# Substitutions in a minibinder against a Flavobacteriales PIN domain protein

The target is a PIN domain-containing protein from a Flavobacteriales bacterium.

Target sequence: MMRVLVDSDVVIAAMAGNEDQSASSTVVMNALSAGAFTGLTTPILLANIMYILGNKWRVSRKYQDRPRVARAMNSLLPMFTLLPVNMADFYASLASEFADLEDAVQHSAAVHAGNVDAILTCNVKDYRTASLP

Starting binder sequence: MSKAEKKRKEFFNILDDLEEELEEAKKKGKVSKFALLMLFQEDFRLAEAIAAEKGVFSEEEAEELLKKARKIMEELDEIIKKSQ

The two are predicted to dock like this:
């Protein structure tokens, strides 16, 4: 079964449903939920999703709606297998030519894992310098 | 707060959140199918589980409240069907 690292922007776009990219992201996320491929994520990508949801769902200007964010995360987490991120991935990011250092960490973690078949993202430009096949 | 009181509060928070999502979907004229199937449906299943726990609601209360929750889910589904 294909093992695919799904960037946080794909997950967020699928949840939003409001943008042109959300239709493609929805197709991907529905396929993931149906078990068509093995969905991979990283601690950083999950934290990004959680951060975005915390901004979307607030009880005040200062505080997120924590129970609501937690429910969403509990629904999303079982869809994924977690790839570890090591300090070496951060050093690799800093040495890379990626425009976004955080994306470079995810790419390094995927390369490091050695069994990732694809990385799916709404931002293909960041992966022009990627060494994955 | 007792366990039952915590569960009742959790249920009403879920119902309020689903109502908010329905209001947003009506305003926009659309809602994400992925969000409905993977987030809102799971919220609904959690609400069902809470209503089924002994000592949280009476049978009559649970039936009435779940009817309300099901109506919200039906309306969200109809919005998706109209927007496709």
């Amino acid at each position: 079964m294909m093992r695919v690292l799904v960037d946080s922007d794909v997950v967020i776009a699928a949840m939003a449903g409001n943008e042109d990219q959300s239709a493609s992201s929805t197709v991907v996320m529905n396929a993931l939920s149906a078990g068509a491929f093995t969905g991979l994520t990283t601690p950083i990508l999950l934290a990004n999703i959680m951060y975005i949801l915390g901004n979307k769902w607030r009880v005040s200007r200062k505080y997120q709606d924590r129970p609501r964010v937690a429910r969403a995360m509990n629904s999303l987490l079982p869809m994924f297998t977690l790839l570890p991120v090591n300090m070496a991935d951060f050093y690799a990011s800093l040495a890379s030519e990626f425009a976004d250092l955080e994306d470079a960490v995810q790419h390094s973690a995927a390369v490091h894992a050695g069994n990732v078949d694809a990385i799916l993202t709404c931002n293909v430009k960041d992966y022009r310098t990627a060494s994955l096949p | 707060m007792s366990k039952a009181e915590k569960k009742r509060k959790e249920f009403f928070n879920i119902l309020d959140d689903l109502e908010e999502e329905l209001e947003e979907a009506k305003k926009k004229g659309k809602v994400s199918k992925f969000a409905l199937l993977m987030l809102f449906q799971e919220d609904f299943r959690l609400a069902e589980a809470i209503a089924a726990e002994k000592g949280v609601f009476s049978e009559e209360e649970a039936e009435e409240l779940l009817k309300k929750a099901r109506k919200i889910m039906e309306e969200l589904d109809e919005i998706i069907k109209k927007s496709q």

Every structure and binding outcome described here is a computational prediction, not a laboratory measurement.

## 1. S32N

The first step makes the substitution S32N in a binder loop, where Ser32 hydrogen-bonds to the backbone of target Ala14. The variant is predicted to bind worse than the starting design, which remains the current lead. It cannot be placed on the target with confidence, so its contacts are unknown. Asparagine can also form hydrogen bonds, but its bulkier amide may not fit where a small hydroxyl lies against the target's main chain.

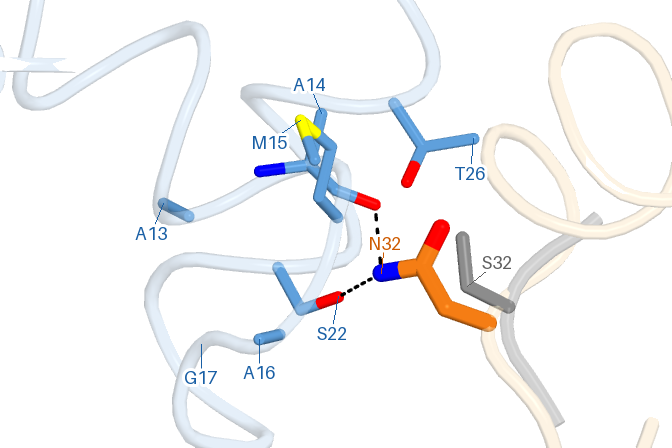
S32N near target Ala14, Met15 and Thr26, with the old side chain in gray, the new one in orange and target residues in blue. Dashes in these pictures mark polar contacts in a single prediction; the text counts only contacts that most of the models share.

## 2. F34W

Phe34, in binder helix 2, rests on a hydrophobic patch formed by target Ala14, Met15, Met29, Leu76 and Met79. With F34W, the design is predicted to bind about as well as before, and Phe34 stays. Tryptophan covers the same patch, reaches target Asn30, and hydrogen-bonds to the target's Ser33 and Met29 backbone. The site seems to accept either aromatic ring, perhaps because the added hydrogen bonds only replace ones otherwise made with water.

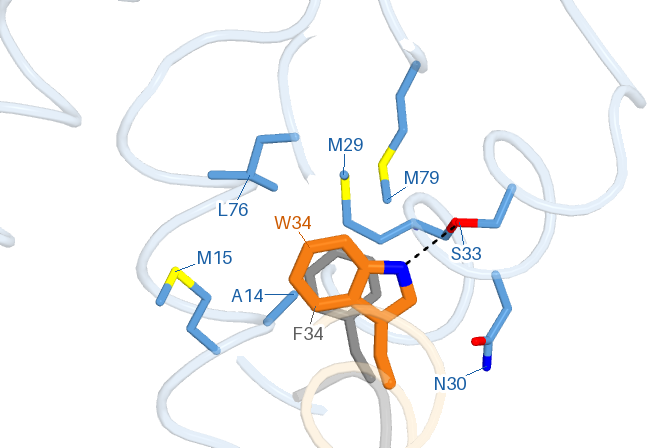
F34W among target Ala14, Met15, Met29, Asn30, Ser33, Leu76 and Met79.

## 3. D17W

D17W replaces an aspartate in binder helix 1 that forms salt bridges with target Arg68 and Arg71, while also lying near the like-charged target Asp65. This design is predicted to bind worse and is set aside. No reliable complex emerges. Tryptophan removes any repulsion from Asp65, but giving up the salt bridges and putting a bulky ring among charged groups probably costs more.

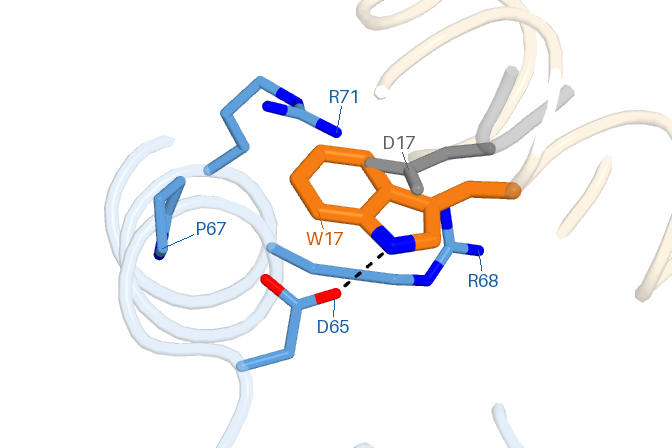
D17W beside target Asp65, Arg68 and Arg71.

## 4. E20M and D43E

This step combines E20M in binder helix 1 with D43E in helix 2. Glu20 forms a salt bridge with target Arg68, and Asp43 lies against target Arg71 and pairs with its charge. The double variant is predicted to bind worse, so neither change is kept. Its position on the target is uncertain. Methionine cannot make a salt bridge, and the longer glutamate may misplace its carboxylate, but their effects cannot be separated.

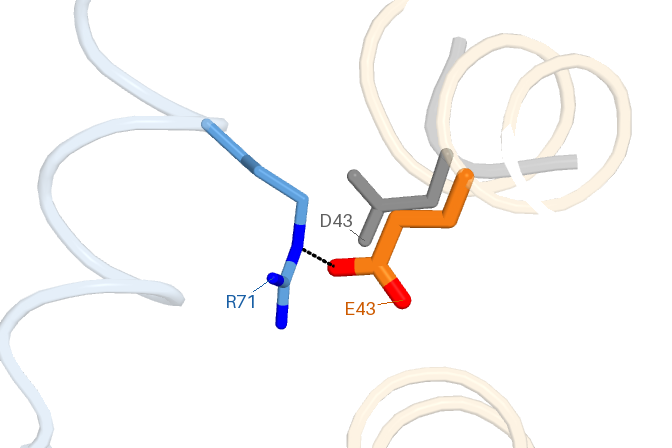
D43E next to target Arg71.

## 5. L39P

Leu39, in binder helix 2, touches target Met15, Ala72 and Leu76. After L39P, the binder is predicted to bind worse, and the leucine is retained. The model finds no dependable binding arrangement. Proline offers less hydrophobic reach and lacks the backbone NH that a helix uses for hydrogen bonding, so it may disturb both the local packing and the helix at this point.

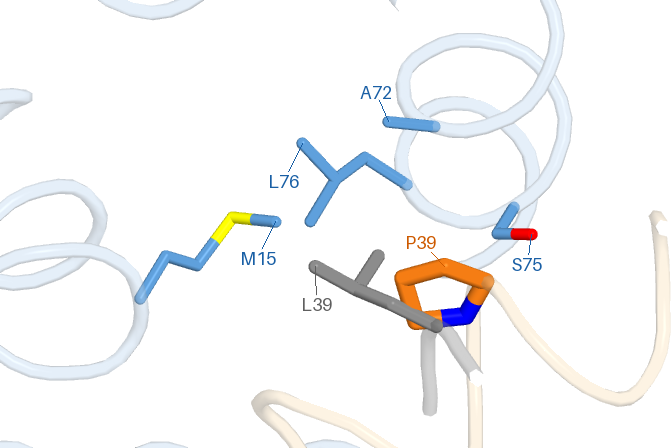
L39P facing target Met15, Ala72, Ser75 and Leu76.

## 6. M38N

M38N changes a residue in binder helix 2 that lies against target Ser33 and Met79. The variant is predicted to bind better and becomes the current lead. Asn38 keeps the contact with Met79 and hydrogen-bonds to the target's Ser33. A short amide plausibly suits this border between hydrophobic and polar surface better than a long, flexible methionine.

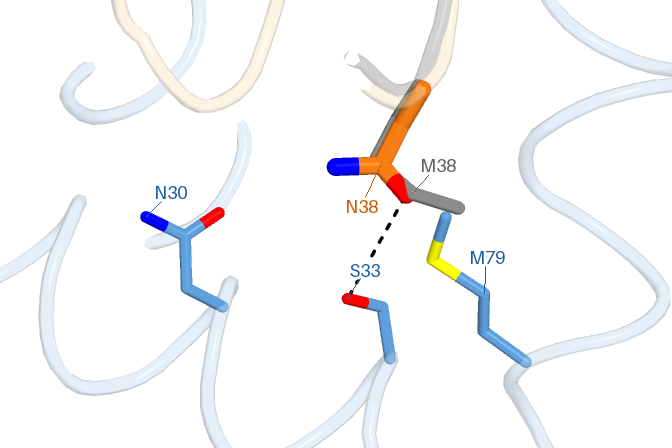
M38N near target Asn30, Ser33 and Met79.

## 7. K30Y

In the current lead, binder loop residue Lys30 touches target Gly17 and Asn18 and hydrogen-bonds to the Asn18 backbone. With K30Y, the design is predicted to bind better, and the substitution is carried forward. Tyr30 lies against target Asn18 and Glu19 and hydrogen-bonds to target Ser22. Elsewhere, binder Glu24 gains a salt bridge with target Lys56, while binder Leu39 and Glu42 lose their packing against target Leu76 and Ser75, respectively. The ring probably offers this polar stretch a broader, more rigid surface, although the shifted contacts may also contribute.

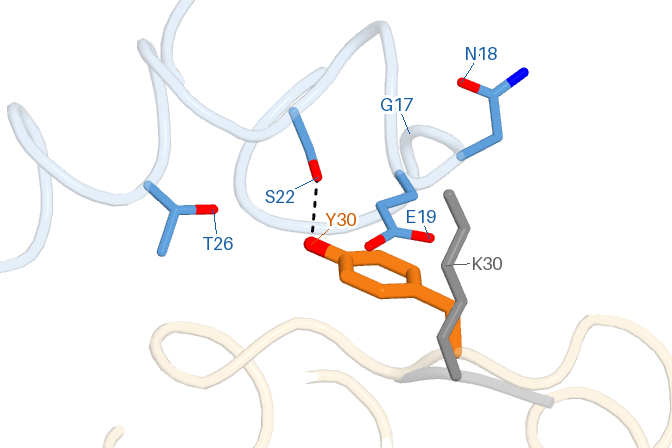
K30Y alongside target Gly17, Asn18, Glu19 and Ser22.

## 8. A35R and Q84N

This step pairs A35R in binder helix 2 with Q84N at the C-terminus. Ala35 touches target Met15, whereas Gln84 has no consistent contact with the target. The pair is predicted to bind far worse, and the current lead is unchanged. No trustworthy complex is obtained. Arginine is the likelier cause, since it brings bulk and charge to a contact made by a methyl group, but this step alone cannot establish that.

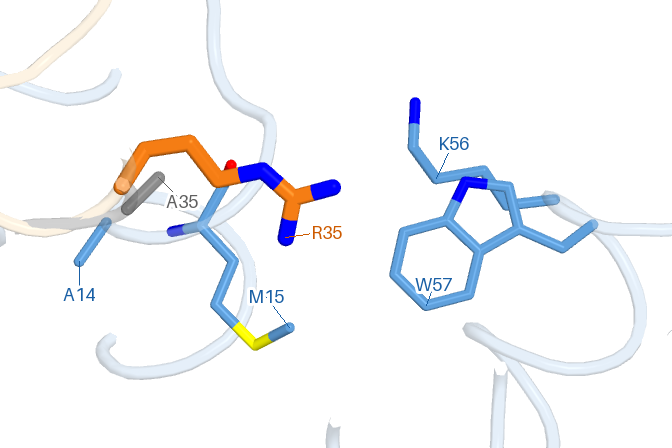
A35R, with the variant laid onto the earlier design's pose, near target Ala14, Met15, Lys56 and Trp57.

## 9. V31Y

V31Y enlarges a binder loop residue that makes no lasting contact with the target. The variant is predicted to bind worse, so Val31 stays. Tyr31 does not engage the target either, yet the interface shifts. The Glu24 salt bridge to target Lys56, the Tyr30 hydrogen bond to target Ser22 and the Ala35 contact with target Met15 all disappear. In exchange, binder Asn38, Leu39 and Phe40 gain contacts with target Ser33, Leu76 and Trp57, respectively. The effect appears indirect, possibly arising from a change in loop shape.

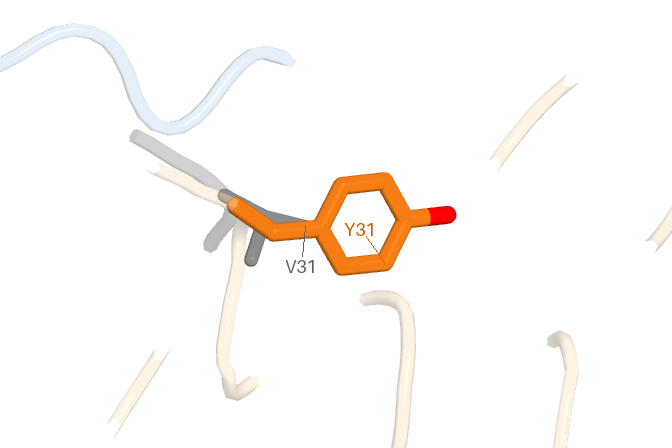
V31Y, with no target residue close enough to be drawn.

## 10. A35R

Here A35R is made alone, again replacing the binder alanine that touches target Met15. The design is predicted to bind far worse and is not adopted. Once more, its placement on the target is unresolved. The arginine is therefore sufficient for a loss like that in step 8, perhaps because the current lead cannot accommodate its size or charge.

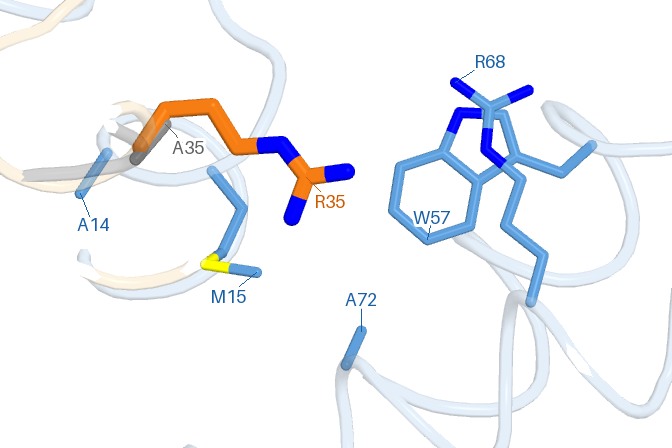
A35R near target Met15, Trp57, Arg68 and Ala72.

## 11. E20D and Y30K

E20D shortens the helix 1 residue that pairs with target Arg68. Y30K returns lysine to the binder loop, where Tyr30 contacts target Asn18, Glu19 and Ser22. Together they yield a design that is predicted to bind worse, and both are dropped.

Asp20 makes no stable target contact, and Lys30 forms a salt bridge with target Glu19. Binder Leu39 and Glu42 regain the packing lost in step 7, while Glu24 and Ala35 lose their contacts with target Lys56 and Met15. Aspartate may be too short to reach Arg68, and step 7 already favors tyrosine over lysine, so either substitution could account for the result.

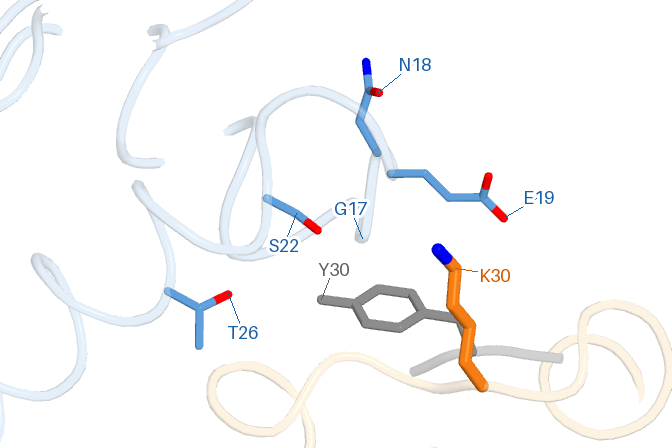
Y30K beside target Asn18, Glu19 and Ser22.

## 12. E42P

Glu42, in binder helix 2, only grazes target Ser75 in the current lead. The E42P variant is predicted to bind about equally well, and the glutamate stays. Pro42 is just as marginal a contact. Binder Tyr30 gains packing against target Ser22, and binder Ile14 loses it against target Arg71. The tolerance of a helical proline, unlike at position 39, may reflect how little this side chain contributes here.

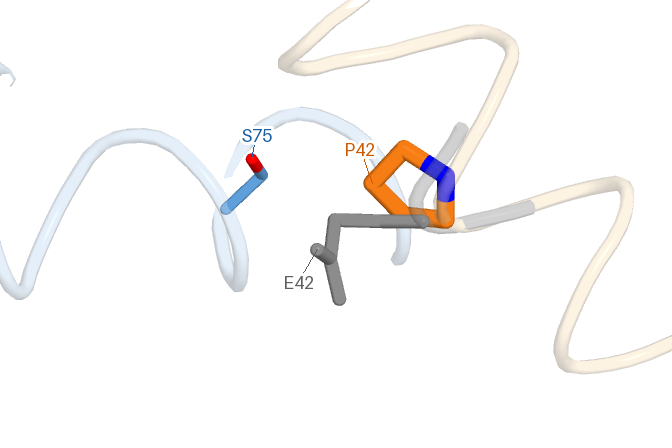
E42P near target Ser75.

## 13. K28T and E42T

K28T alters the end of binder helix 1, where Lys28 brushes target Ala16 and Gly17. E42T replaces the helix 2 glutamate that lightly touches target Ser75. This combination is predicted to bind worse, leaving the current lead in place.

Thr28 has no persistent target contact, and Thr42 remains at the fringe of Ser75. Binder Phe34 gains contact with target Asn30, but the salt bridge from binder Glu24 to target Lys56 is lost. That loss may matter, although the contacts do not show which substitution is responsible.

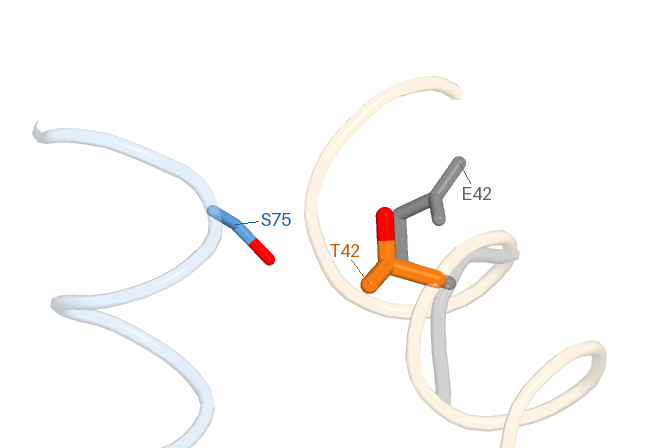
E42T near target Ser75.

## 14. K33S and I80V

This step makes K33S in binder helix 2 and I80V in helix 3. Lys33 only skims target Thr26 and Asn30, and Ile80 has no regular target contact. The variant is predicted to bind better and takes over as the current lead. The binder's new Ser33 hydrogen-bonds to target Asn30, while Val80 still does not engage the target. A compact hydroxyl replacing a long, mobile side chain is a plausible explanation, but an internal effect of I80V cannot be excluded.

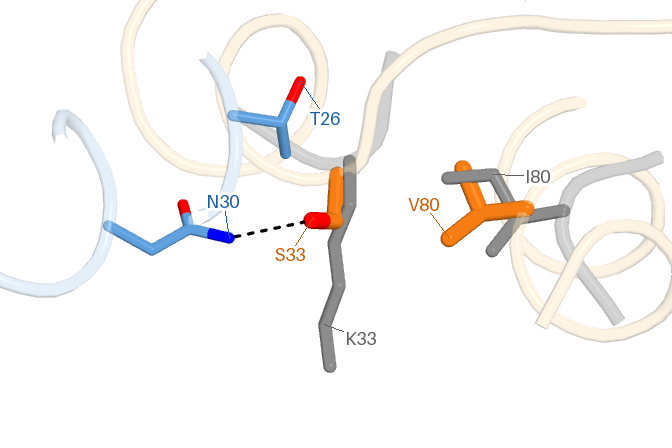
K33S and I80V, with target Thr26 and Asn30 drawn.

## 15. A35R and Q84N

The substitutions of step 8, A35R and Q84N, are now applied to the current lead. As before, binder Ala35 touches target Met15, and the terminal Gln84 has no consistent target contact. The design is predicted to bind better, and both changes are carried forward.

Arg35 lies against target Met15 and Trp57, despite being near the like-charged target Arg68, and Asn84 just reaches target Thr26. Binder Asn38 leaves target Met79 for Met15, and both Asn38 and binder Gln41 hydrogen-bond to target Ser75. Binder Leu39 loses contact with target Met15 and Ala72.

Arginine's long side chain can pack well against methionine and an aromatic ring, though its share of the gain is not isolated. Only K33S and I80V distinguish this variant from that of step 8, so one or both may let helix 2 settle in a way that accommodates the arginine.

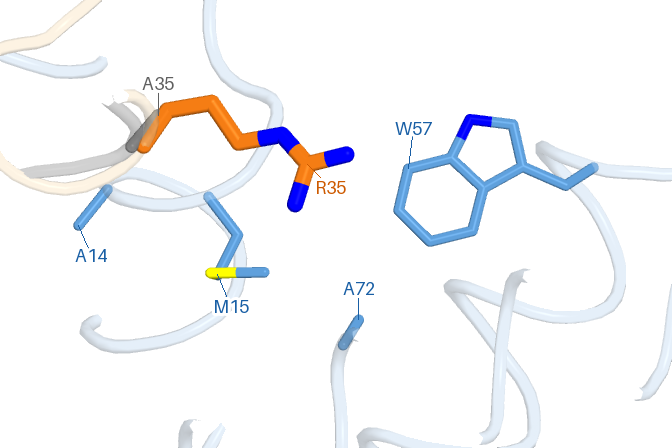
A35R among target Ala14, Met15, Trp57 and Ala72.

## 16. Q41F

Q41F replaces the glutamine in binder helix 2 that hydrogen-bonds to target Ser75. The variant is predicted to bind far worse, and Gln41 is kept. No credible docked structure results. Phenylalanine cannot reproduce the hydrogen bond, and its rigid ring may crowd the target helix.

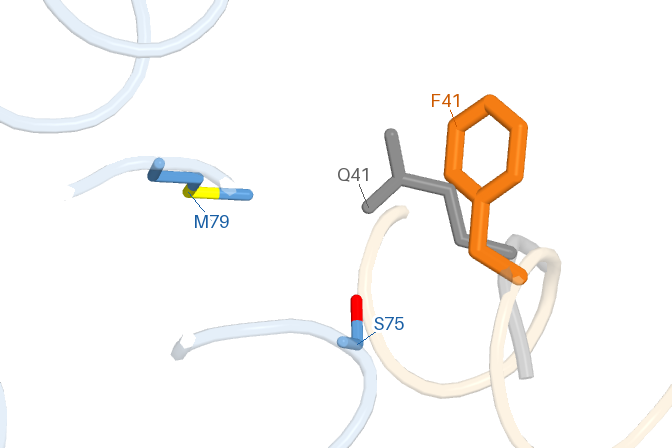
Q41F, with the variant laid onto the earlier design's pose, near target Ser75 and Met79.

## The final design

The best design comes from step 15 and carries K30Y, K33S, A35R, M38N, I80V and Q84N. It is predicted to bind far better than the starting design, and its interface is modelled with confidence.

Final binder sequence: MSKAEKKRKEFFNILDDLEEELEEAKKKGYVSSFRLLNLFQEDFRLAEAIAAEKGVFSEEEAEELLKKARKIMEELDEIVKKSN

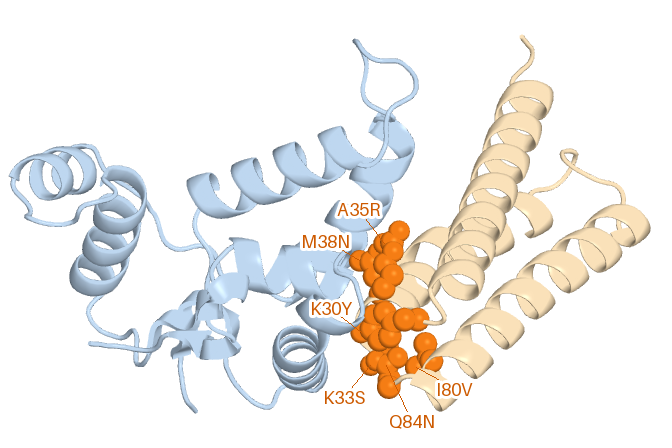
The whole final complex, with the target in pale blue, the binder in pale orange and the side chains that differ from the start as orange spheres.

## What the predictions favor against this target

The predictions favor an aromatic residue at binder position 34, covering the hydrophobic patch around target Met15, Met29, Leu76 and Met79. Phenylalanine suffices, and tryptophan brings no clear gain. They also favor keeping acidic residues opposite the target's basic ones: Asp17, Glu20 and Glu21 face Arg68, Asp17 and Asp43 face Arg71, and Glu24 faces Lys56. Binder Ile14 and Leu46 add nonpolar contact with Arg71.

Around the hydrophobic patch, the favored designs use neutral polar side chains. Binder Ser32 bonds to the target's Ala14 backbone, binder Ser33 to target Asn30, and binder Asn38 and Gln41 to target Ser75. Tyrosine is preferred to lysine at binder position 30, against target Asn18 and Glu19. Arg35 fits against target Met15 and Trp57 only in the design that also carries K33S, I80V and Q84N, so it should be judged together with the surrounding sequence.

The predictions disfavor tryptophan at binder position 17, tyrosine at 31, asparagine at 32, proline at 39 and, most strongly among these, phenylalanine at 41. Pairs of substitutions that remove the salt bridge from binder Glu20 to target Arg68 are also disfavored, although that loss is never tested alone.